# Reshaping a minibinder against a bacterial DUF2267 protein

The target is a bacterial DUF2267 domain-containing protein, possibly just one domain of it. Its site is mostly helical, mixing nonpolar side chains with charged ones.

Target sequence: MNFEKYVANGNLFLKELAEELGVPGDKDRAGRILRAVLHALRRRLTPEEFLDLLAQLPMCIKAIAVDGWRITESPDKSIKHVEDLIHAVMEEDRRTAARDLGNEQHAKEAIKAVIRVIKRHVSDGEIKDVEAELPKQLREFIEEA

Starting minibinder, 63 residues: SDLARAAARAVENPGTLDEAQRLIRRLLRAFRRARSPEEREFFFTLILLVALYATEGARQREQ

In silico complex, binder last:
Amino acid sequence: MNFEKYVANGNLFLKELAEELGVPGDKDRAGRILRAVLHALRRRLTPEEFLDLLAQLPMCIKAIAVDGWRITESPDKSIKHVEDLIHAVMEEDRRTAARDLGNEQHAKEAIKAVIRVIKRHVSDGEIKDVEAELPKQLREFIEEA
Amino acid sequence: SDLARAAARAVENPGTLDEAQRLIRRLLRAFRRARSPEEREFFFTLILLVALYATEGARQREQ
Repeated sequence: MNFEKYVANGNLFLKELAEELGVPGDKDRAGRILRAVLHALRRRLTPEEFLDLLAQLPMCIKAIAVDGWRITESPDKSIKHVEDLIHAVMEEDRRTAARDLGNEQHAKEAIKAVIRVIKRHVSDGEIKDVEAELPKQLREFIEEA
Repeated sequence: SDLARAAARAVENPGTLDEAQRLIRRLLRAFRRARSPEEREFFFTLILLVALYATEGARQREQ
């Protein structure tokens, strides 16, 4: 077990995300947005698929993903359209959503940025498995990110 | 406790990602069949241990 490696890999992931979000160096904001997106995704996916997805992410990101998880509430199939996902993400970042995410259009772009970074760290096969659980609009949203 | 022993071994000596993911599915089945809140909490804890430590160990082996 190497805590220094976990911390370094987590910080590299947040640095990459901050750059993708257009806020280089702001890892705190990147972390809040990442947490919100991961928690919204875990609500929509089955526990099996969400756990498969995070298995390919760095240790500190896994820890963020599972924090506070009420696993029996997954999957929340009321999250069907991109707007539902946007609202779920803004709800997960409720205290700071206006500052971190702005309006719904800015939130949509932030979610795409998170998805792009995740797609760089996770196999194509795993992304296809995630997409297979999702309705068409959400599947296309993940593909187009 | 065969599942508890399997989880402990997977954390101490991680195998492949596939092995960890299959173990997580076994643990999820046990979680869903649990007959008491104490049993559900026990299996949920094992799920988190495998999902964090065994998959991370497996991921590092594959790098």

Every structure and outcome here is predicted, and none is measured. Each trial makes replacements in the incumbent, the best binder so far, and is judged against it.

## Trial 1

Hypothetically, would F to M at position 31 and E to I at position 56 make binding worse or better?

Far worse, by prediction. Binder F31 rests on target I71 and T72, while binder E56 touches target Y6 and M59 and forms a salt bridge with K62. The variant has no reliable placement. Losing the ring, the charge or both could be responsible.

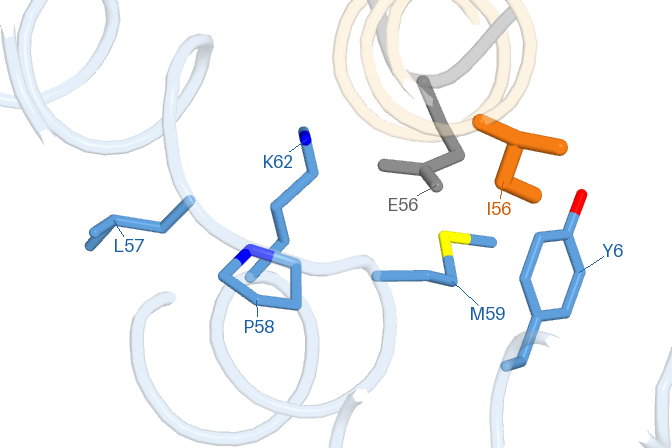
E to I at position 56, overlaid on the earlier pose, with the old side chain gray, the new one orange, and target residues including Y6, M59 and K62 blue. In every panel, a dashed line is a polar contact in that particular model; a bond that most other predictions lack is treated as absent in the text.

## Trial 2

Would the design bind better or worse after L to W at position 48 and T to Q at position 55?

Much worse, the prediction suggests. Binder L48 meets target V66, and binder T55 meets target A55. Both replacements add bulk and may crowd these contacts, though no dependable pose emerges to check.

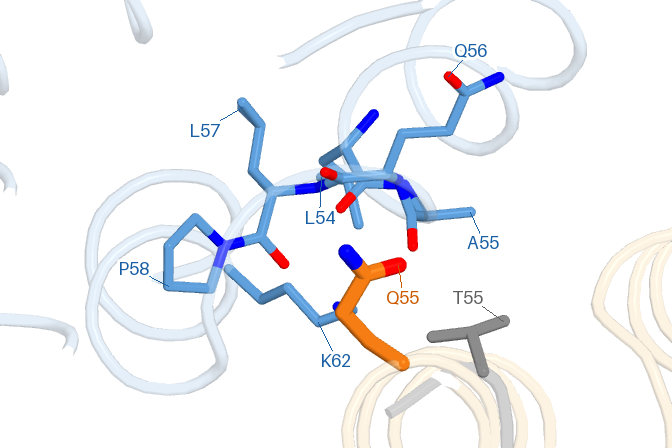
T to Q at position 55, overlaid on the earlier pose, near target L54, A55 and Q56.

## Trial 3

Suppose I introduce R to D at position 40 and L to F at position 48. What happens to binding?

Predicted binding decreases. Binder position 40 makes no lasting target contact either way, and F48 touches target V66 as leucine does. The contacts leave open whether the ring or the charge reversal is costly.

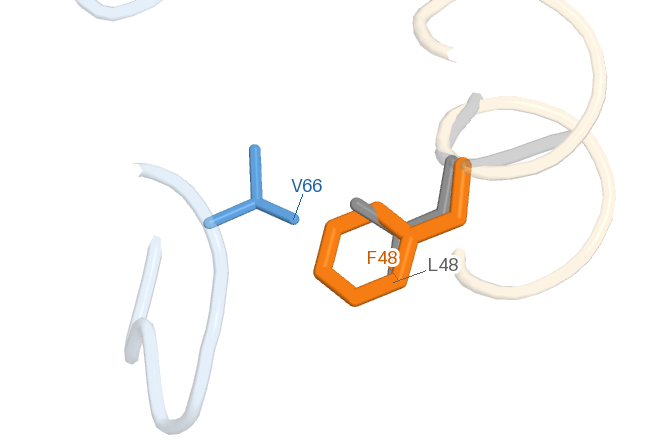
L to F at position 48, beside target V66.

## Trial 4

Do F to Q at position 31, I to Y at position 47 and R to N at position 59 help or hurt?

They hurt predicted binding badly. In the incumbent, F31 lies against target I71 and T72, I47 grazes target L51, and R59 leans on target Q56 and L57. The variant cannot be placed with confidence. Disrupted packing may outweigh any relief from removing a positive charge near target K62.

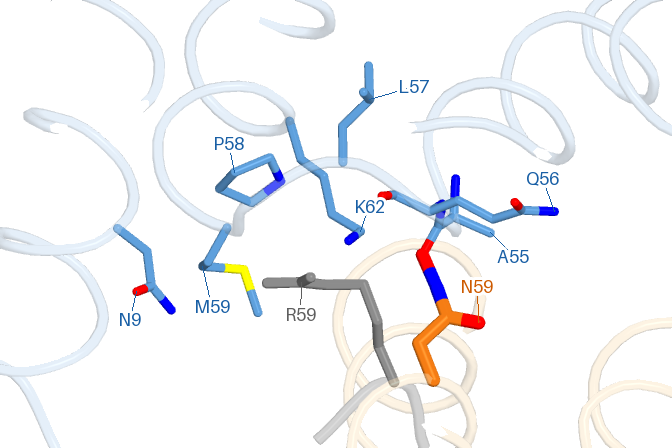
R to N at position 59, near target Q56, L57 and K62.

## Trial 5

Do R to Y at position 32 and F to H at position 44 compromise binding?

No, they are predicted to strengthen it, and this becomes the incumbent. Binder R32's salt bridge to target E48 gives way to a tyrosine that only brushes target P47, E48 and I71. Binder H44 keeps phenylalanine's contact with target I71. That bridge seems dispensable, but the contacts do not explain the gain.

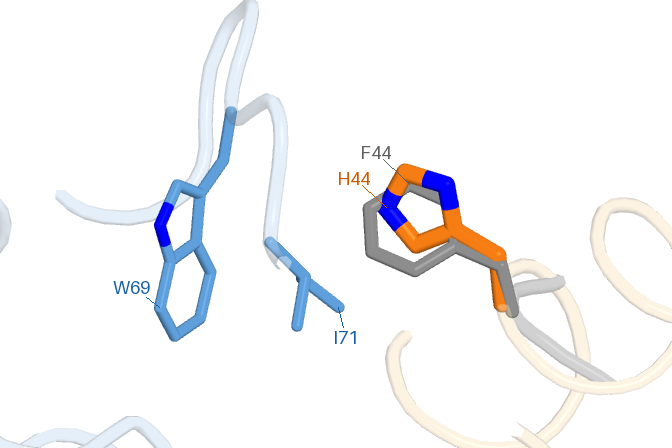
F to H at position 44, near target W69 and I71.

## Trial 6

Would S to D at position 1 and A to I at position 51 make this a worse binder or a better one?

Better, by prediction, and both carry forward. Binder position 1 has no steady partner. Binder A51 scarcely reaches target L51 and K62, whereas isoleucine settles against target L51, L54 and A55, plausibly filling a nonpolar gap. Binder I47 also gains packing against target L51, and binder E56 gains a hydrogen bond to the backbone of target M59.

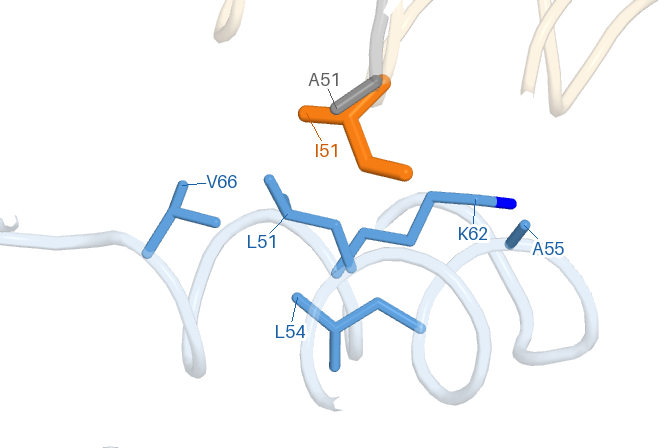
A to I at position 51, near target L51, L54 and A55.

## Trial 7

Is binding better or worse after I to T at position 51 and Q to L at position 60?

Better, as modelled, giving a new incumbent. Of isoleucine's three partners, binder T51 keeps only target L51. Binder position 60 touches target K5 before and after, and binder E56 adds contact with target P58. Threonine's intermediate size may let the helix seat better, or leucine may stabilize the helix; the trial cannot separate them.

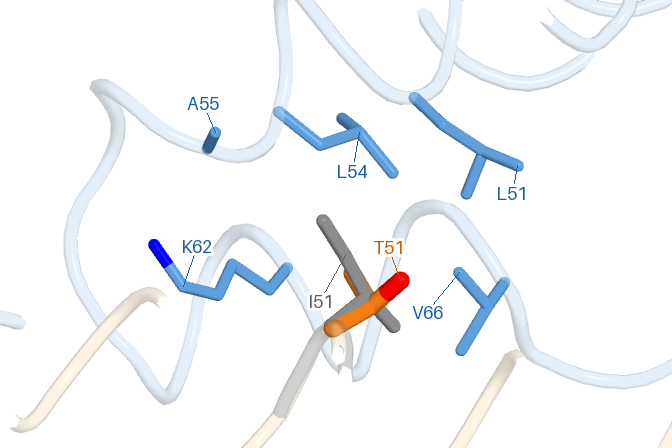
I to T at position 51, near target L51, L54 and A55.

## Trial 8

Say I introduce E to R at position 41, F to H at position 42 and L to I at position 48. What happens?

Predicted binding stays about level, so the incumbent stands. Binder positions 41 and 42 have no stable target contact, and I48 meets target V66 as leucine does. Binder Q21 loses a hydrogen bond to the backbone of target D52, with no evident net cost.

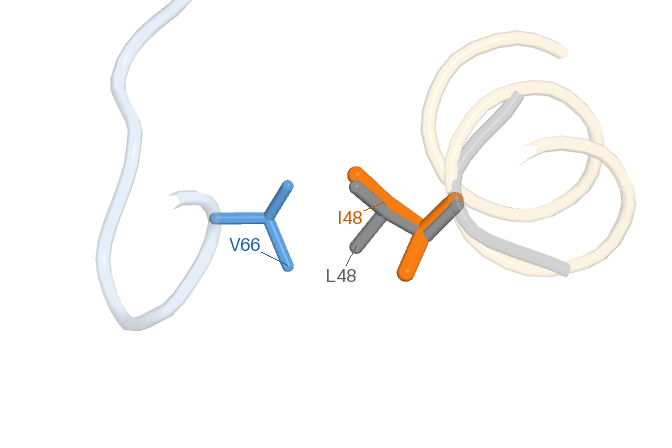
L to I at position 48, beside target V66.

## Trial 9

Do I to T at position 47 and E to M at position 56 help or hurt?

They hurt greatly in the prediction, leaving no trustworthy pose. Threonine offers less nonpolar surface than binder I47 presents to target L51. Methionine cannot reproduce binder E56's salt bridge to target K62 and is a poor substitute in its hydrogen bond to the target M59 backbone. Either loss could matter.

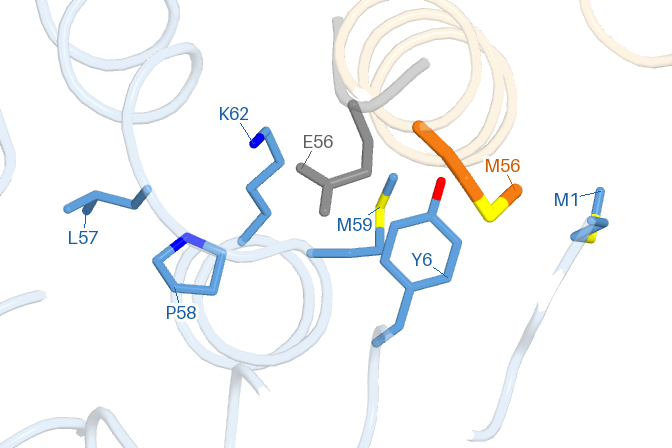
E to M at position 56, near target Y6, P58, M59 and K62.

## Trial 10

Is binding compromised by A to G at position 4, T to R at position 45 and L to I at position 48?

It is expected to improve instead, and all three enter the incumbent. Binder positions 4 and 45 make no steady target contact before or after. As in trial 8, binder I48 retains target V66 and binder Q21 loses its hydrogen bond. That trial's level outcome hints that position 4 or 45 contributes here, though the contacts do not show how.

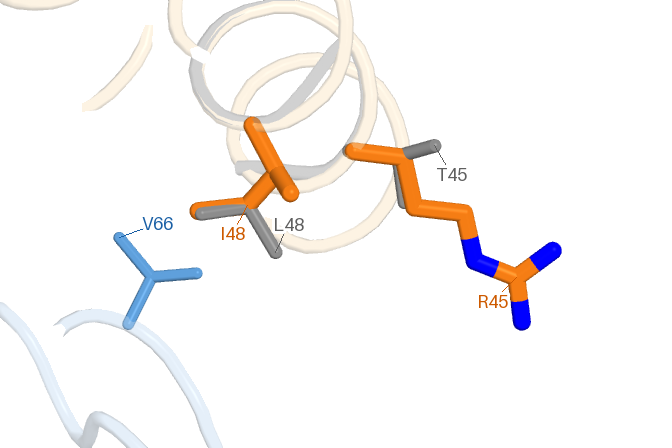
L to I at position 48 and T to R at position 45, with target V66.

## Trial 11

Hypothetically, would E to A at position 39 and Y to F at position 53 make binding worse or better?

Neither, by prediction, and the incumbent stays. Binder position 39 has no regular target partner. Without its hydroxyl, the ring at binder position 53 keeps target M59 but loses target M1, apparently a minor contact.

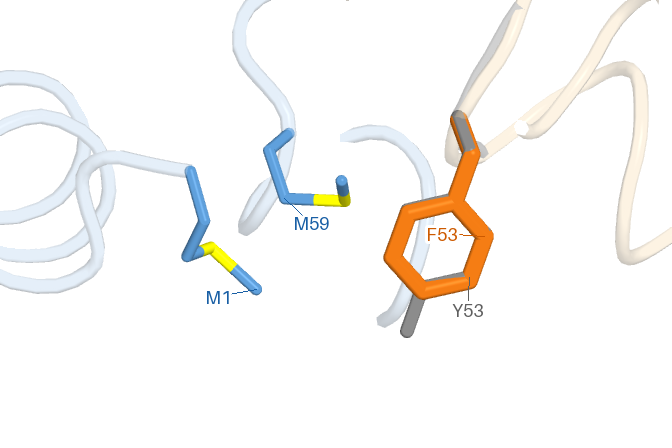
Y to F at position 53, near target M1 and M59.

## Trial 12

Would binding be better or worse after I to F at position 48, L to Y at position 52 and Y to S at position 53?

Far worse, as computed, with no convincing placement. In the incumbent, I48 contacts target V66, L52 nestles against target M59, K62 and A63, and Y53 covers target M1 and M59. Two new rings may overcrowd this patch while serine leaves its edge bare.

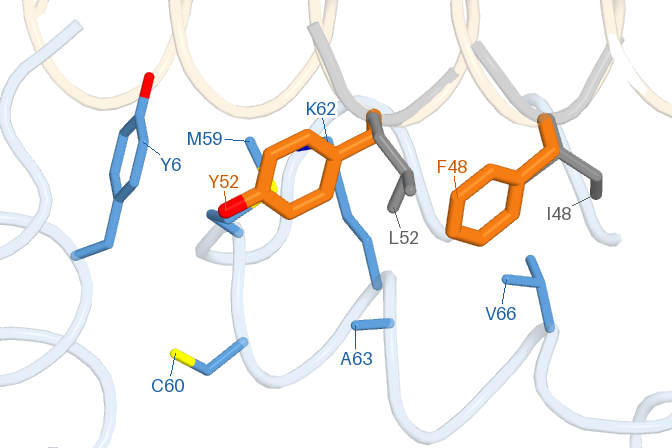
I to F at position 48 and L to Y at position 52, overlaid on the earlier pose, near target M59, K62, A63 and V66.

## Trial 13

If I introduce L to F at position 52 and E to Q at position 56, what happens to binding?

Predicted binding falls sharply. Binder F52 keeps leucine's partners and adds target V66. Binder Q56 still touches target M59 but loses the backbone hydrogen bond, the salt bridge to target K62 and contact with target Y6 and P58. Glutamine resembles glutamate in size, so the missing charge is a suspect, as is the new ring.

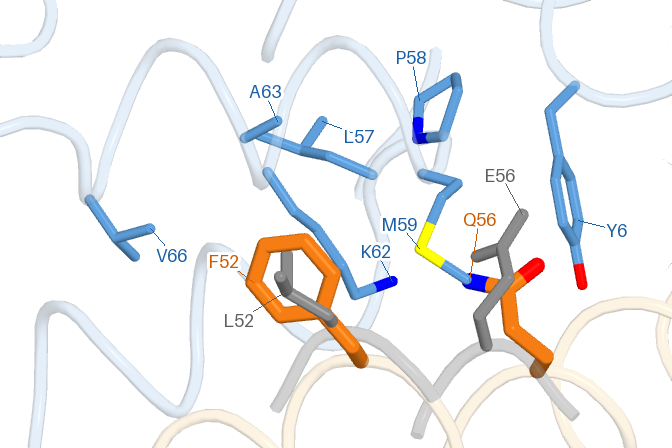
E to Q at position 56 and L to F at position 52, near target Y6, M59, K62 and V66.

## Trial 14

Do R to K at position 25 and L to F at position 52 help or hurt?

They hurt modelled binding severely. Binder K25 preserves the salt bridge to target D52 but loses arginine's contact with target E48. Binder F52 again adds target V66, and binder T51 reaches target K62. Extra contacts need not mean a better fit: phenylalanine may be too bulky here, although it is never tested alone.

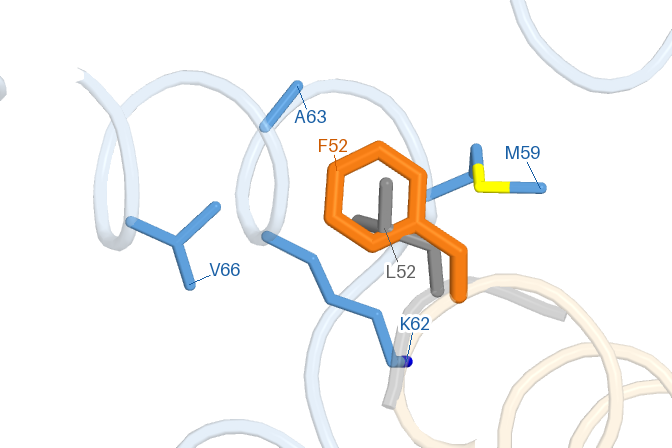
L to F at position 52, near target M59, K62, A63 and V66.

## Trial 15

Do L to M at position 28, L to E at position 52 and E to D at position 56 compromise binding?

Yes, heavily, according to the prediction, and no reliable pose remains. Binder L28 normally lies against target P47, E48 and L51, where methionine might fit differently. Binder E52 brings charge to a largely nonpolar contact, and binder D56 may be too short to reach both target K62 and the M59 backbone.

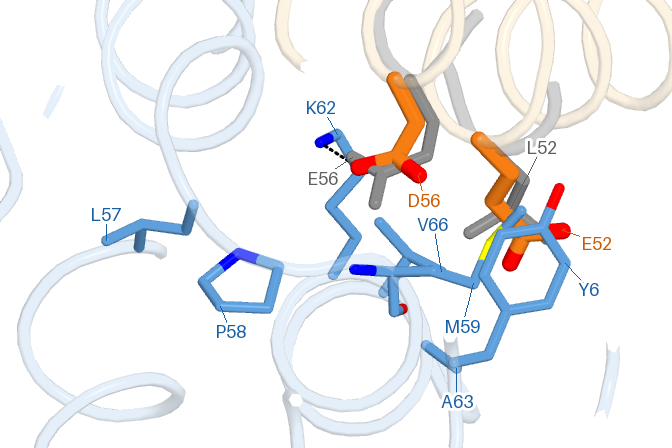
E to D at position 56 and L to E at position 52, near target Y6, M59, K62 and A63.

## Trial 16

Would F to Y at position 43 and Y to F at position 53 make the binder worse or better?

Neither, as predicted, so the incumbent remains. Binder position 43 has no persistent target contact with either ring. Binder F53 retains both target M1 and M59, suggesting that the hydroxyl contributes little.

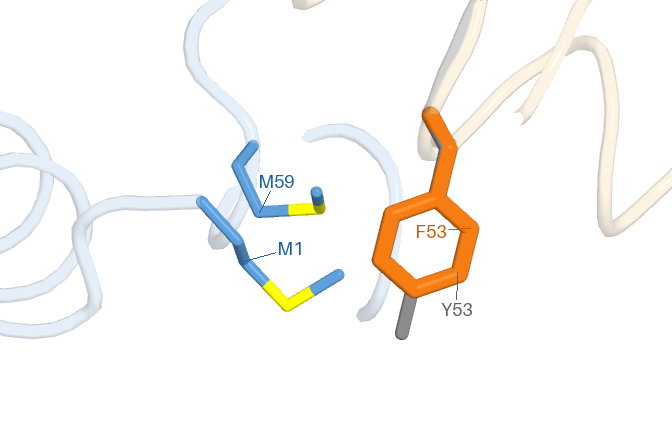
Y to F at position 53, beside target M1 and M59.

## Trial 17

Would the design bind better or worse after E to R at position 41 and Y to F at position 53?

Predicted binding is similar, and neither replacement is kept. The charge reversal at binder position 41 creates no steady target contact, and binder F53 again meets target M1 and M59, much as tyrosine does.

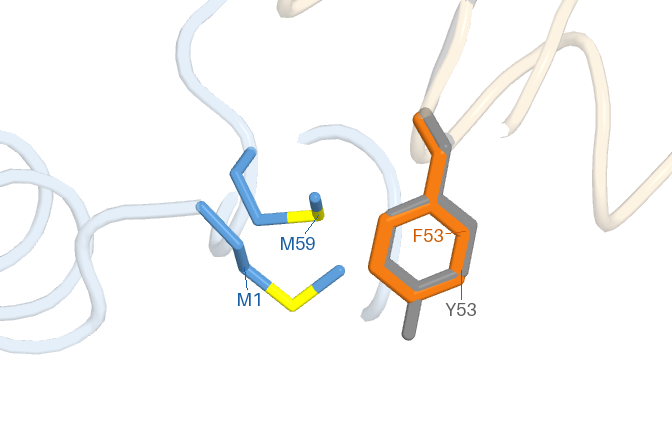
Y to F at position 53, with target M1 and M59.

## What the target wants from a binder

The best design comes from trial 10 and is predicted to bind far better than the start. It carries D1, G4, Y32, H44, R45, I48, T51 and L60.

Final sequence: DDLGRAAARAVENPGTLDEAQRLIRRLLRAFYRARSPEEREFFHRLIILVTLYATEGARLREQ

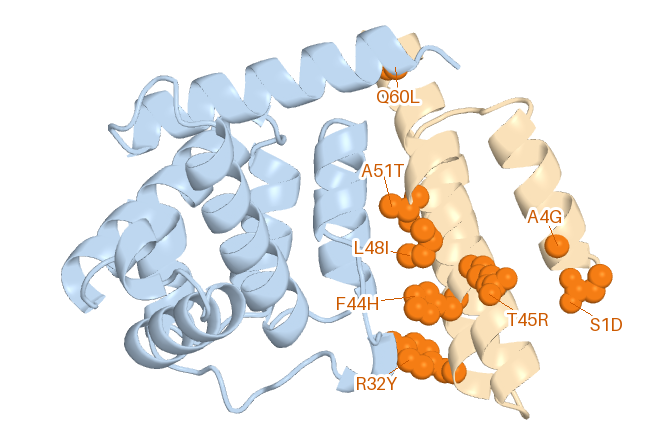
The final complex, with the target pale blue, the binder pale orange, and side chains that differ from the start as orange spheres.

The predictions favor an interface built from the binder's second and third helices. On the second, nonpolar I24 and L28 cover target L51, F31 rests on target I71 and T72, and positively charged R25 pairs with target D52.

On the third, they favor moderate bulk: I47 and T51 against target L51, isoleucine or leucine at position 48 against target V66, L52 against target M59, K62 and A63, and T55 against target A55. Binder position 53 accepts tyrosine or phenylalanine beside target M59. Binder position 56 appears to need glutamate, whose charge and reach suit target K62 and the M59 backbone.

The predictions disfavor aromatic rings at binder positions 48 and 52, charge at 52, and every tested replacement of E56. Because replacements always come in groups, these preferences remain inferences.